The site considered here, on a YdhG-like domain-containing protein from Niveispirillum lacus, poses a problem of mixed chemistry. Aromatic and aliphatic side chains lie among hydroxyls, exposed backbone groups and positive charges, so a binder must cover the greasy surface without burying polar groups unpartnered.

The target sequence is: MAKGFGTGSRIAWHDGTYGRQDDPPVKRRAGGAVMLGRPMLEKRIMVQSKATTVETYLAEADTTRRPWLEKLRDVVRSNLPGHVEGMQWGMAVYTVDGKPIIAFASQKQYVSVYLTGVTVPPAYQEPWSRLDHGKGCVRFRKAEKIEYDLLAAILRDGGRL

The starting design, a 69-residue minibinder with two helices, is: QKKNLTELQMIKMMFQMMLDFMENQLEELEELQEELGDDDDEINYELRQMRRARDYFYSAYDDFERNLR

The predicted pose of the binder on its target:
Amino acid sequence: MAKGFGTGSRIAWHDGTYGRQDDPPVKRRAGGAVMLGRPMLEKRIMVQSKATTVETYLAEADTTRRPWLEKLRDVVRSNLPGHVEGMQWGMAVYTVDGKPIIAFASQKQYVSVYLTGVTVPPAYQEPWSRLDHGKGCVRFRKAEKIEYDLLAAILRDGGRL
Amino acid sequence: QKKNLTELQMIKMMFQMMLDFMENQLEELEELQEELGDDDDEINYELRQMRRARDYFYSAYDDFERNLR
């Protein structure tokens, strides 16, 4: 459960952190980390999904993204024989023989894809390298631009780790 | 032995997700700062603390990766 970002943030990192206290914020440190009377700040605090299945996760997703996430799910499932699908850390995670291969998450500003248990074949490394990379992930700020064919090819042709 | 490797790979994926979530949260708060102006003490403080936390997680992830067995 990756609810917290550390103890130094004034933004509390728990389920319902934004409403953890009903009185003035607890002042373990000065300021407003748990002072949730600031509506503009409260609207911007991201909360991980509590969905326990990928089906529920997608049903709760933003309606404009949902068709593209459904397609992403289909591409992943169709290209991972023997996969187990589940929710971990607020995201869809896919394992084969217990080993995590790929995961994806609908973040507020983009869709993230985490490719961990498969190598990118040489033929696909150039187009893969051109994507928007974060630390250990690729990001699609417009869900309709998800690179389904590239992901499918990597899952099919990539070596397992 | 092989179970431990699988668990470490799951922990690695967790780190990647946490870093990504923090980066996305930072982006949201930076947009809010632009809306509020750069003299808003509360948002400035929260951004400072969140950036510090993100940097700690980057360092932890780098250490974890170097020591992955």

All structures and binding outcomes below are computed predictions, with no measurement behind them. Each step makes replacements in the binder and compares the result with the baseline, the best design up to that point.

## Step 1: Positions 14 and 35

Met14Leu with Glu35Asp is predicted to weaken binding. In the starting design's first helix, Met14 rests against target Trp89 and Glu35 forms a salt bridge with target Arg44. Leucine introduces a branch, and aspartate shortens the carboxylate's reach. The variant cannot be placed reliably, so neither effect can be examined and the baseline stands.

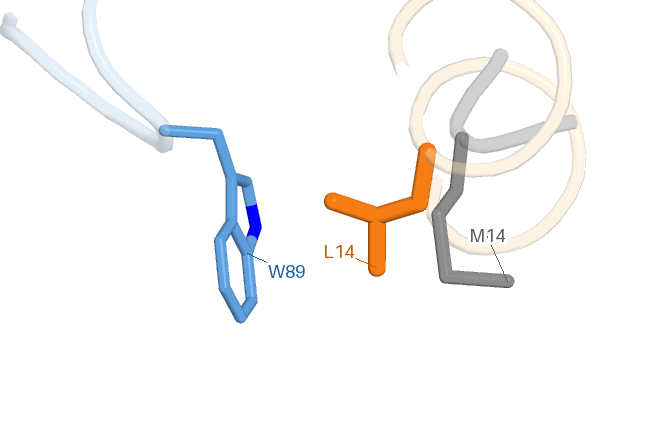
Met14Leu beside target Trp89, with the old side chain gray, the new one orange and target residues blue. The close-ups each come from a single predicted structure, whose polar contacts are dashed; the description keeps to bonds found in a majority of the models.

## Step 2: Positions 21 and 31

With Phe21Tyr and Glu31Ala, computed binding goes down. Both lie in the first helix, where Phe21 covers target Met46, Val47 and Gln48, and Glu31 hydrogen-bonds to target Gln109. Tyrosine may bring an unpartnered hydroxyl into the interface, while alanine cannot make the side-chain hydrogen bond. Again no dependable pose emerges to distinguish these explanations.

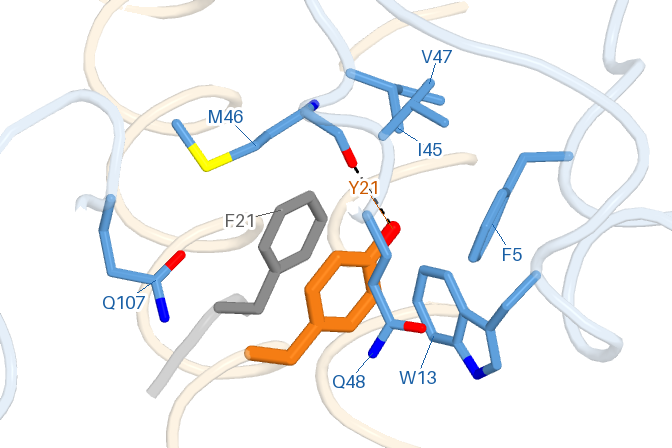
Phe21Tyr among target residues including Met46, Val47 and Gln48.

## Step 3: Position 10

Met10Phe is predicted to strengthen binding. Near the start of the first helix, methionine touches target Trp89 and Pro100; phenylalanine keeps the proline and trades Trp89 for Thr95. A flat, rigid ring plausibly suits the proline surface better than a flexible chain. The binder also shifts, bringing its Lys12 and Met13 against target Thr116 while its Asp20 loses a salt bridge to target Arg139. Met10Phe enters the baseline.

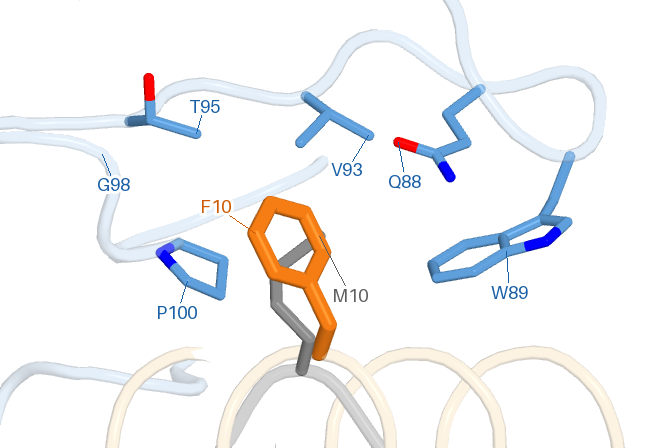
Met10Phe with target Trp89, Thr95 and Pro100.

## Step 4: Positions 35 and 43

The modelled interface deteriorates with Glu35Asp and Ile43Lys. Aspartate, one methylene shorter than glutamate, loses the salt bridge to target Arg44, and binder Gln25 loses its hydrogen bond to that arginine's backbone. Position 43, in the second helix, has no lasting target contact in either form. Lost reach is the more visible explanation, although lysine could disturb the binder's own packing.

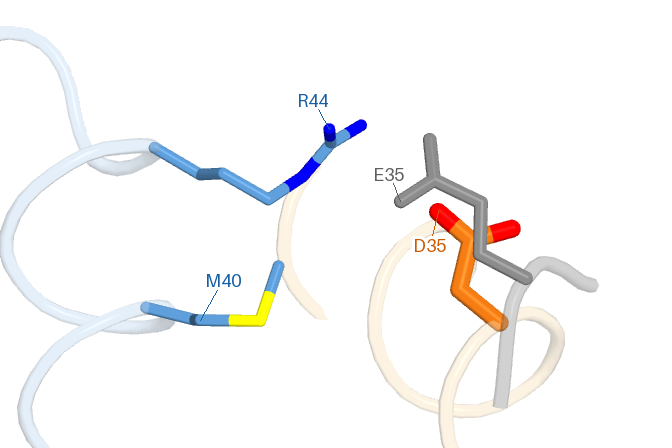
Glu35Asp near target Met40 and Arg44.

## Step 5: Positions 10 and 49

Phe10Asp with Gln49Asn is predicted to be strongly deleterious, and leaves no credible pose. Phe10 lies against target Thr95 and Pro100, whereas Gln49, in the second helix, only grazes target Gly8 and Ser9. The likelier cause is the exchange of a ring for a small charged group, which is costly to strip of water on a largely nonpolar surface.

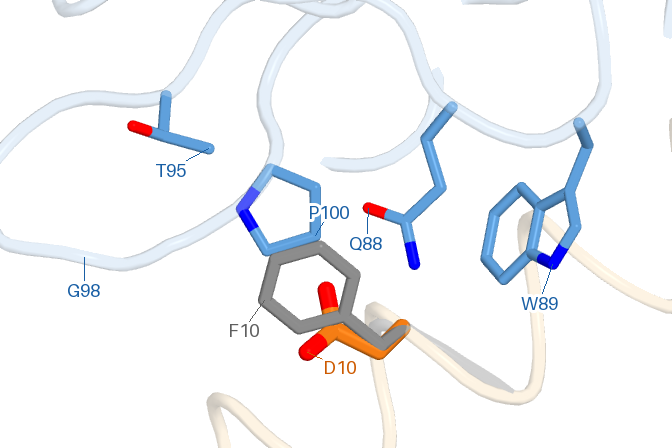
Phe10Asp, laid onto the earlier design's pose, near target Thr95 and Pro100.

## Step 6: Positions 25 and 46

Computed binding falls with Gln25Glu and Glu46Gln. In the first helix, Gln25 hydrogen-bonds to the backbone of target Arg44 and Met46. Glutamate exchanges these bonds for a salt bridge to Arg44, while position 46, in the second helix, leaves target Ile11 and merely brushes Leu41. Either replacement may matter, but an amide can donate to a backbone carbonyl and a carboxylate cannot.

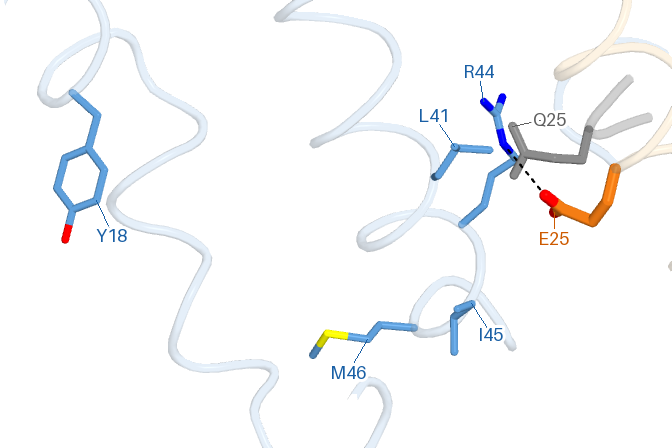
Gln25Glu beside target Arg44, Ile45 and Met46.

## Step 7: Position 52

Arg52Gln is predicted to weaken binding. The arginine, in the second helix, makes only glancing contact with target Gly4, and glutamine makes no persistent contact. Elsewhere, binder Gln16 loses its hydrogen bond to the backbone of target Leu115, while binder Asp20 regains target Arg139. The local contacts do not explain the result.

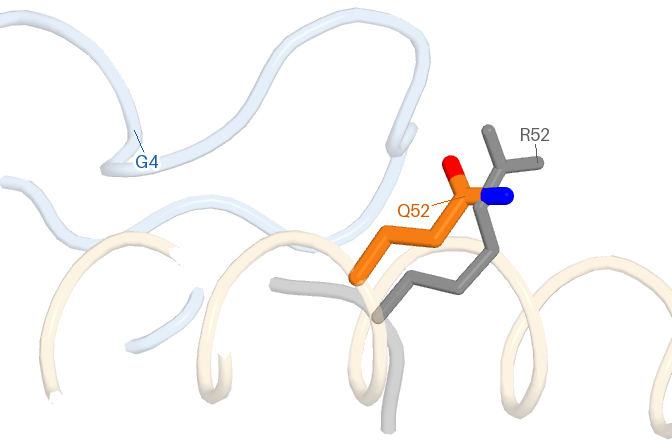
Arg52Gln near target Gly4.

## Step 8: Position 23

For Glu23Pro, the modelled interface deteriorates. Glu23 only skims target Tyr110 and Arg139, but it sits midway along the first helix, where proline removes a backbone hydrogen-bond donor and tends to cause a bend. Such a distortion would fit the distant losses, as binder Gln9, Gln16 and Phe21 give up contacts with target Leu161, Leu115 and Gln48, respectively.

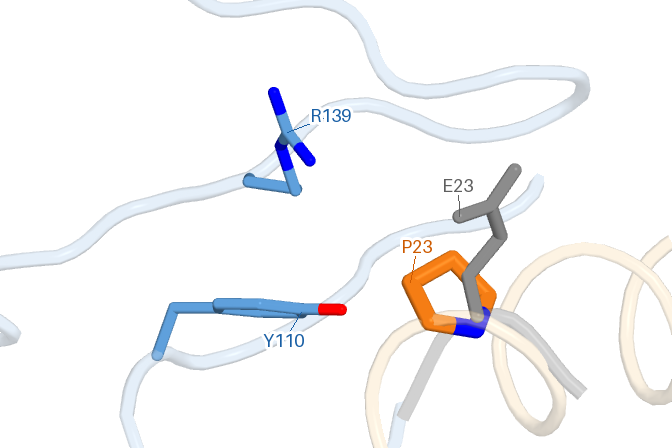
Glu23Pro near target Tyr110 and Arg139.

## Step 9: Positions 28 and 59

Computed binding drops sharply with Glu28Ser and Ser59Glu. From the first helix, Glu28 forms salt bridges with target Arg44 and Lys108 and a hydrogen bond with Gln109. Serine still hydrogen-bonds to the first two, but supplies neither the charge nor the packing. Position 59, in the second helix, stays clear of the target, so the missing carboxylate is the more probable cause.

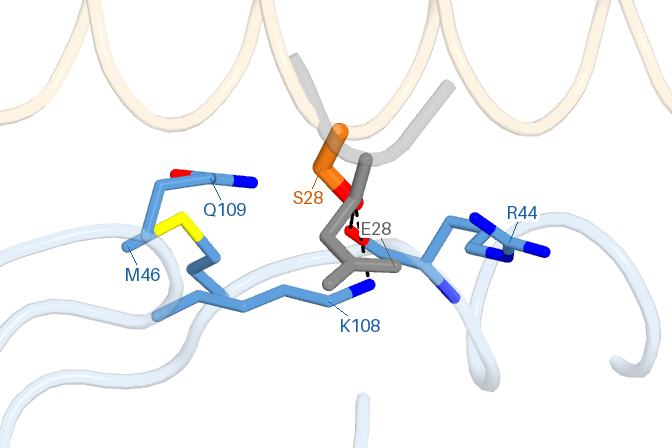
Glu28Ser among target Arg44, Met46, Lys108 and Gln109.

## Step 10: Positions 10 and 56

Phe10Asn with Tyr56Lys is predicted to weaken binding greatly. Asparagine retains target Pro100 but loses Thr95. In the second helix, Tyr56 lies across target Ala2, Lys3 and Gly4 and hydrogen-bonds to the Gly4 backbone; lysine keeps none of this. Two aromatic contacts go at once, so their shares are unknown, though the result agrees with a nonpolar preference at position 10.

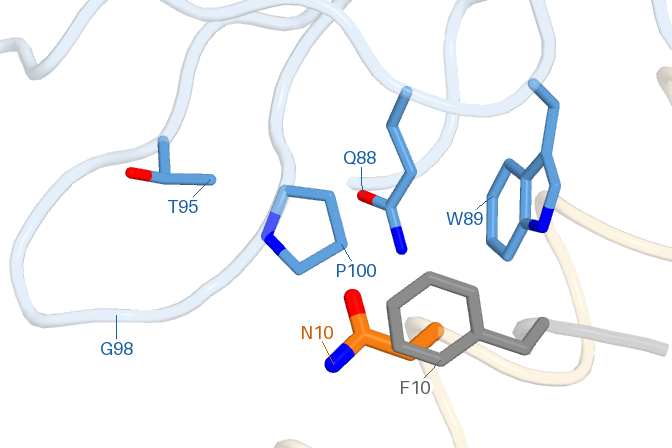
Phe10Asn near target Thr95 and Pro100.

## Step 11: Positions 9 and 42

With Gln9Leu and Glu42Gln, computed binding goes up. In the first helix, Gln9 touches target Pro100 and Leu161 and hydrogen-bonds to the latter's backbone. Leucine forfeits that bond but nestles among target Lys99, Pro100, Thr116, Gly117 and Leu161. In the second helix, position 42 loses its contacts with target Val34 and Met35 and its salt bridge to Arg38. Broader nonpolar packing may outweigh these losses, but neither replacement is tested alone. Both join the baseline.

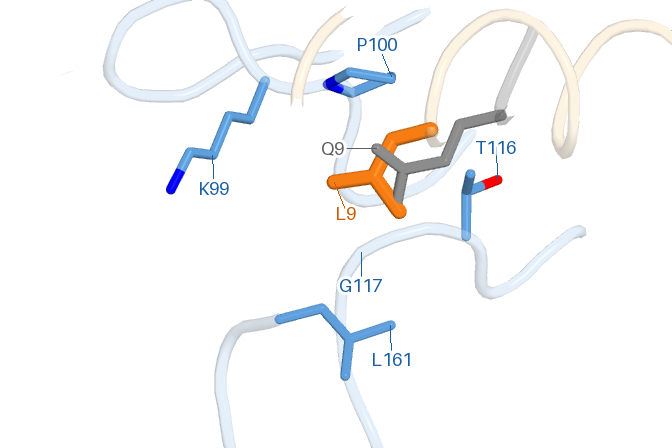
Gln9Leu among target Lys99, Pro100, Thr116, Gly117 and Leu161.

## Step 12: Position 16

Gln16Asn is predicted to be deleterious. From the first helix, Gln16 hydrogen-bonds to target Thr116 and to the backbone of Leu115 and Gly136. Asparagine still touches target Tyr114 and Gly136 but makes none of those bonds. The amide is the same, so the shorter chain probably leaves it out of reach of its partners.

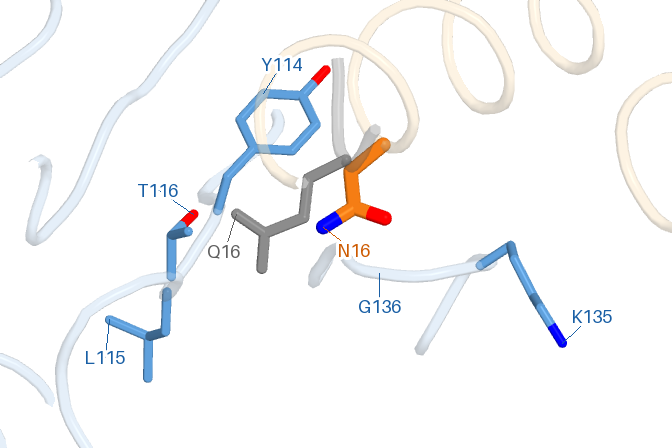
Gln16Asn beside target Tyr114, Leu115, Thr116 and Gly136.

## Step 13: Positions 16 and 19

Gln16Phe with Leu19Phe lowers computed binding. Phe16 lies against target Tyr114, Thr116 and Gly136, but its ring cannot replace glutamine's hydrogen bonds. Position 19, a helical turn away, keeps target Lys135, while binder Leu9 slips off target Thr116 and Leu161. Leu19Phe may contribute, yet both replacements of Gln16 suggest that contact alone is insufficient there.

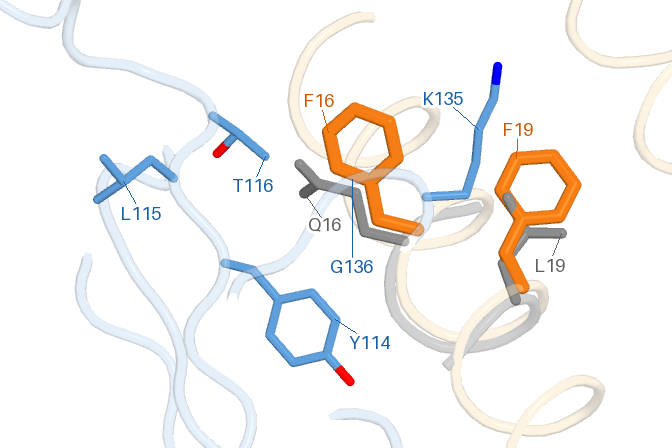
Gln16Phe and Leu19Phe near target Tyr114, Thr116, Lys135 and Gly136.

## Step 14: Position 14

On its own, Met14Leu is predicted to be neutral, and the baseline keeps methionine. Leucine preserves the contact with target Trp89, which apparently accepts either nonpolar chain. This casts suspicion on Glu35Asp in step 1, although the baseline has since changed.

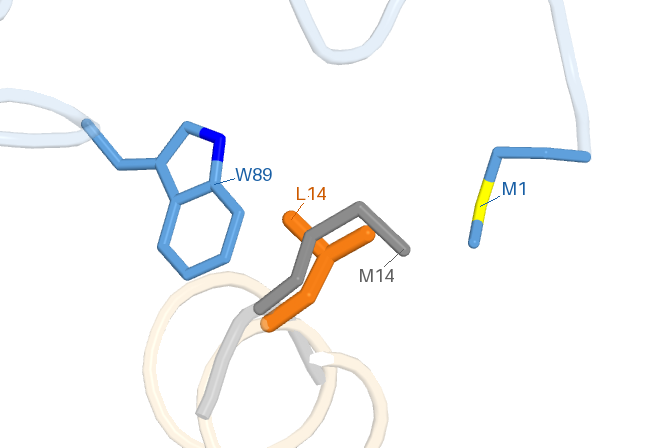
Met14Leu with target Met1 and Trp89.

## Step 15: Position 31

Glu31Asn leaves computed binding essentially unchanged and is not kept. In this baseline, either side chain only brushes target Arg44 and Gln109, while binder Asn24 and Glu28 gain hydrogen bonds to Gln109 in the variant. Position 31 seems too peripheral for its charge to matter much.

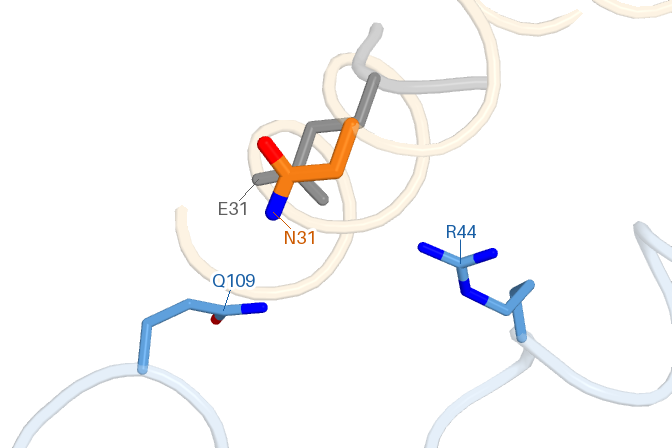
Glu31Asn near target Arg44 and Gln109.

## Step 16: Position 39

With Asp39Tyr, the modelled interface neither improves nor deteriorates appreciably, so aspartate stays. In the loop between the helices, Asp39 forms a salt bridge with target Arg29, whereas tyrosine just grazes target Lys27. That ion pair may be worth little, or may be offset by new contacts such as binder Leu29 against target Leu41.

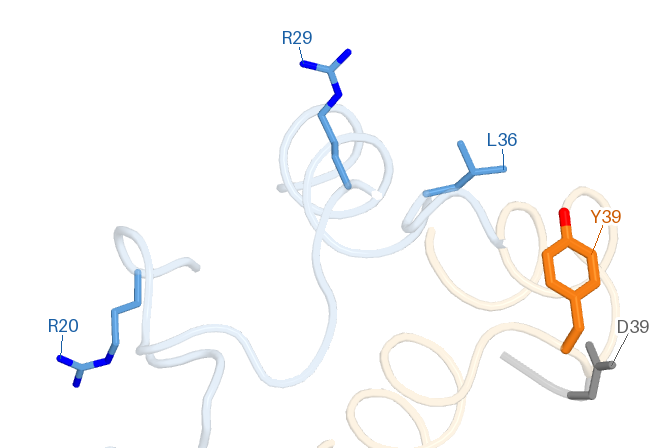
Asp39Tyr near target Arg20, Arg29 and Leu36.

## Step 17: Position 9

Leu9Tyr is predicted to weaken binding. Tyrosine retains target Pro100, Thr116 and Leu161 but loses Lys99 and Gly117, and binder Leu5 parts from target Leu161 as the pose moves. A compact aliphatic chain appears to fit this recess better than a long, flat ring ending in a hydroxyl.

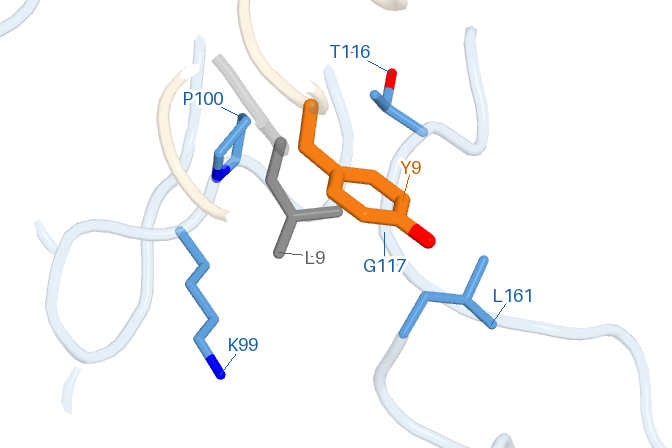
Leu9Tyr among target Lys99, Pro100, Thr116, Gly117 and Leu161.

## The resulting design and its site

The best design overall carries Gln9Leu, Met10Phe and Glu42Gln. Its interface is modelled with confidence, and it is predicted to bind much more strongly than the starting design.

Its sequence is: QKKNLTELLFIKMMFQMMLDFMENQLEELEELQEELGDDDDQINYELRQMRRARDYFYSAYDDFERNLR

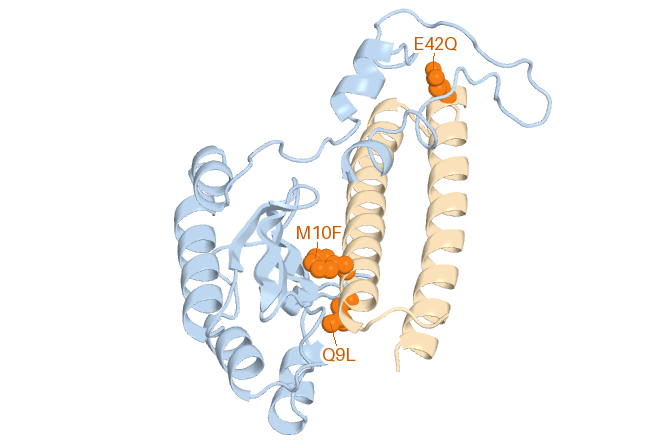
The final complex, with the target pale blue, the binder pale orange and the side chains that differ from the start as orange spheres.

The predictions favor an intact first helix whose early turns present a nonpolar face. Binder position 9 suits leucine, between target Pro100 and Leu161, and position 10 suits phenylalanine against Pro100. Position 14 accepts methionine or leucine. Binder Met13 and Met17 cover target Trp89 and Met91, though neither is varied here.

Further along, the modelled interface favors polar side chains of suitable reach. The clearest case is binder Gln16, bonded to target Leu115, Thr116 and Gly136. Paired replacements give more tentative support to Phe21 over target Met46, Gln25 at the backbone of Arg44 and Met46, Glu28 between Arg44 and Lys108, and Glu35 at Arg44. Binder Asp20, also untested, hydrogen-bonds to target Gln107, Tyr110, Ser112 and Tyr114. Positions 31 and 39 tolerate the replacements tried, whereas Arg52 is preferred to glutamine for no evident reason.

The predictions disfavor proline within the first helix, tyrosine at position 9 and, less certainly, small polar residues at position 10. They also argue against shortening side chains that reach the target's backbone or its Arg44. An added salt bridge is no assurance of progress, since binder Asp20 pairs with target Arg139 in several variants predicted to bind more weakly.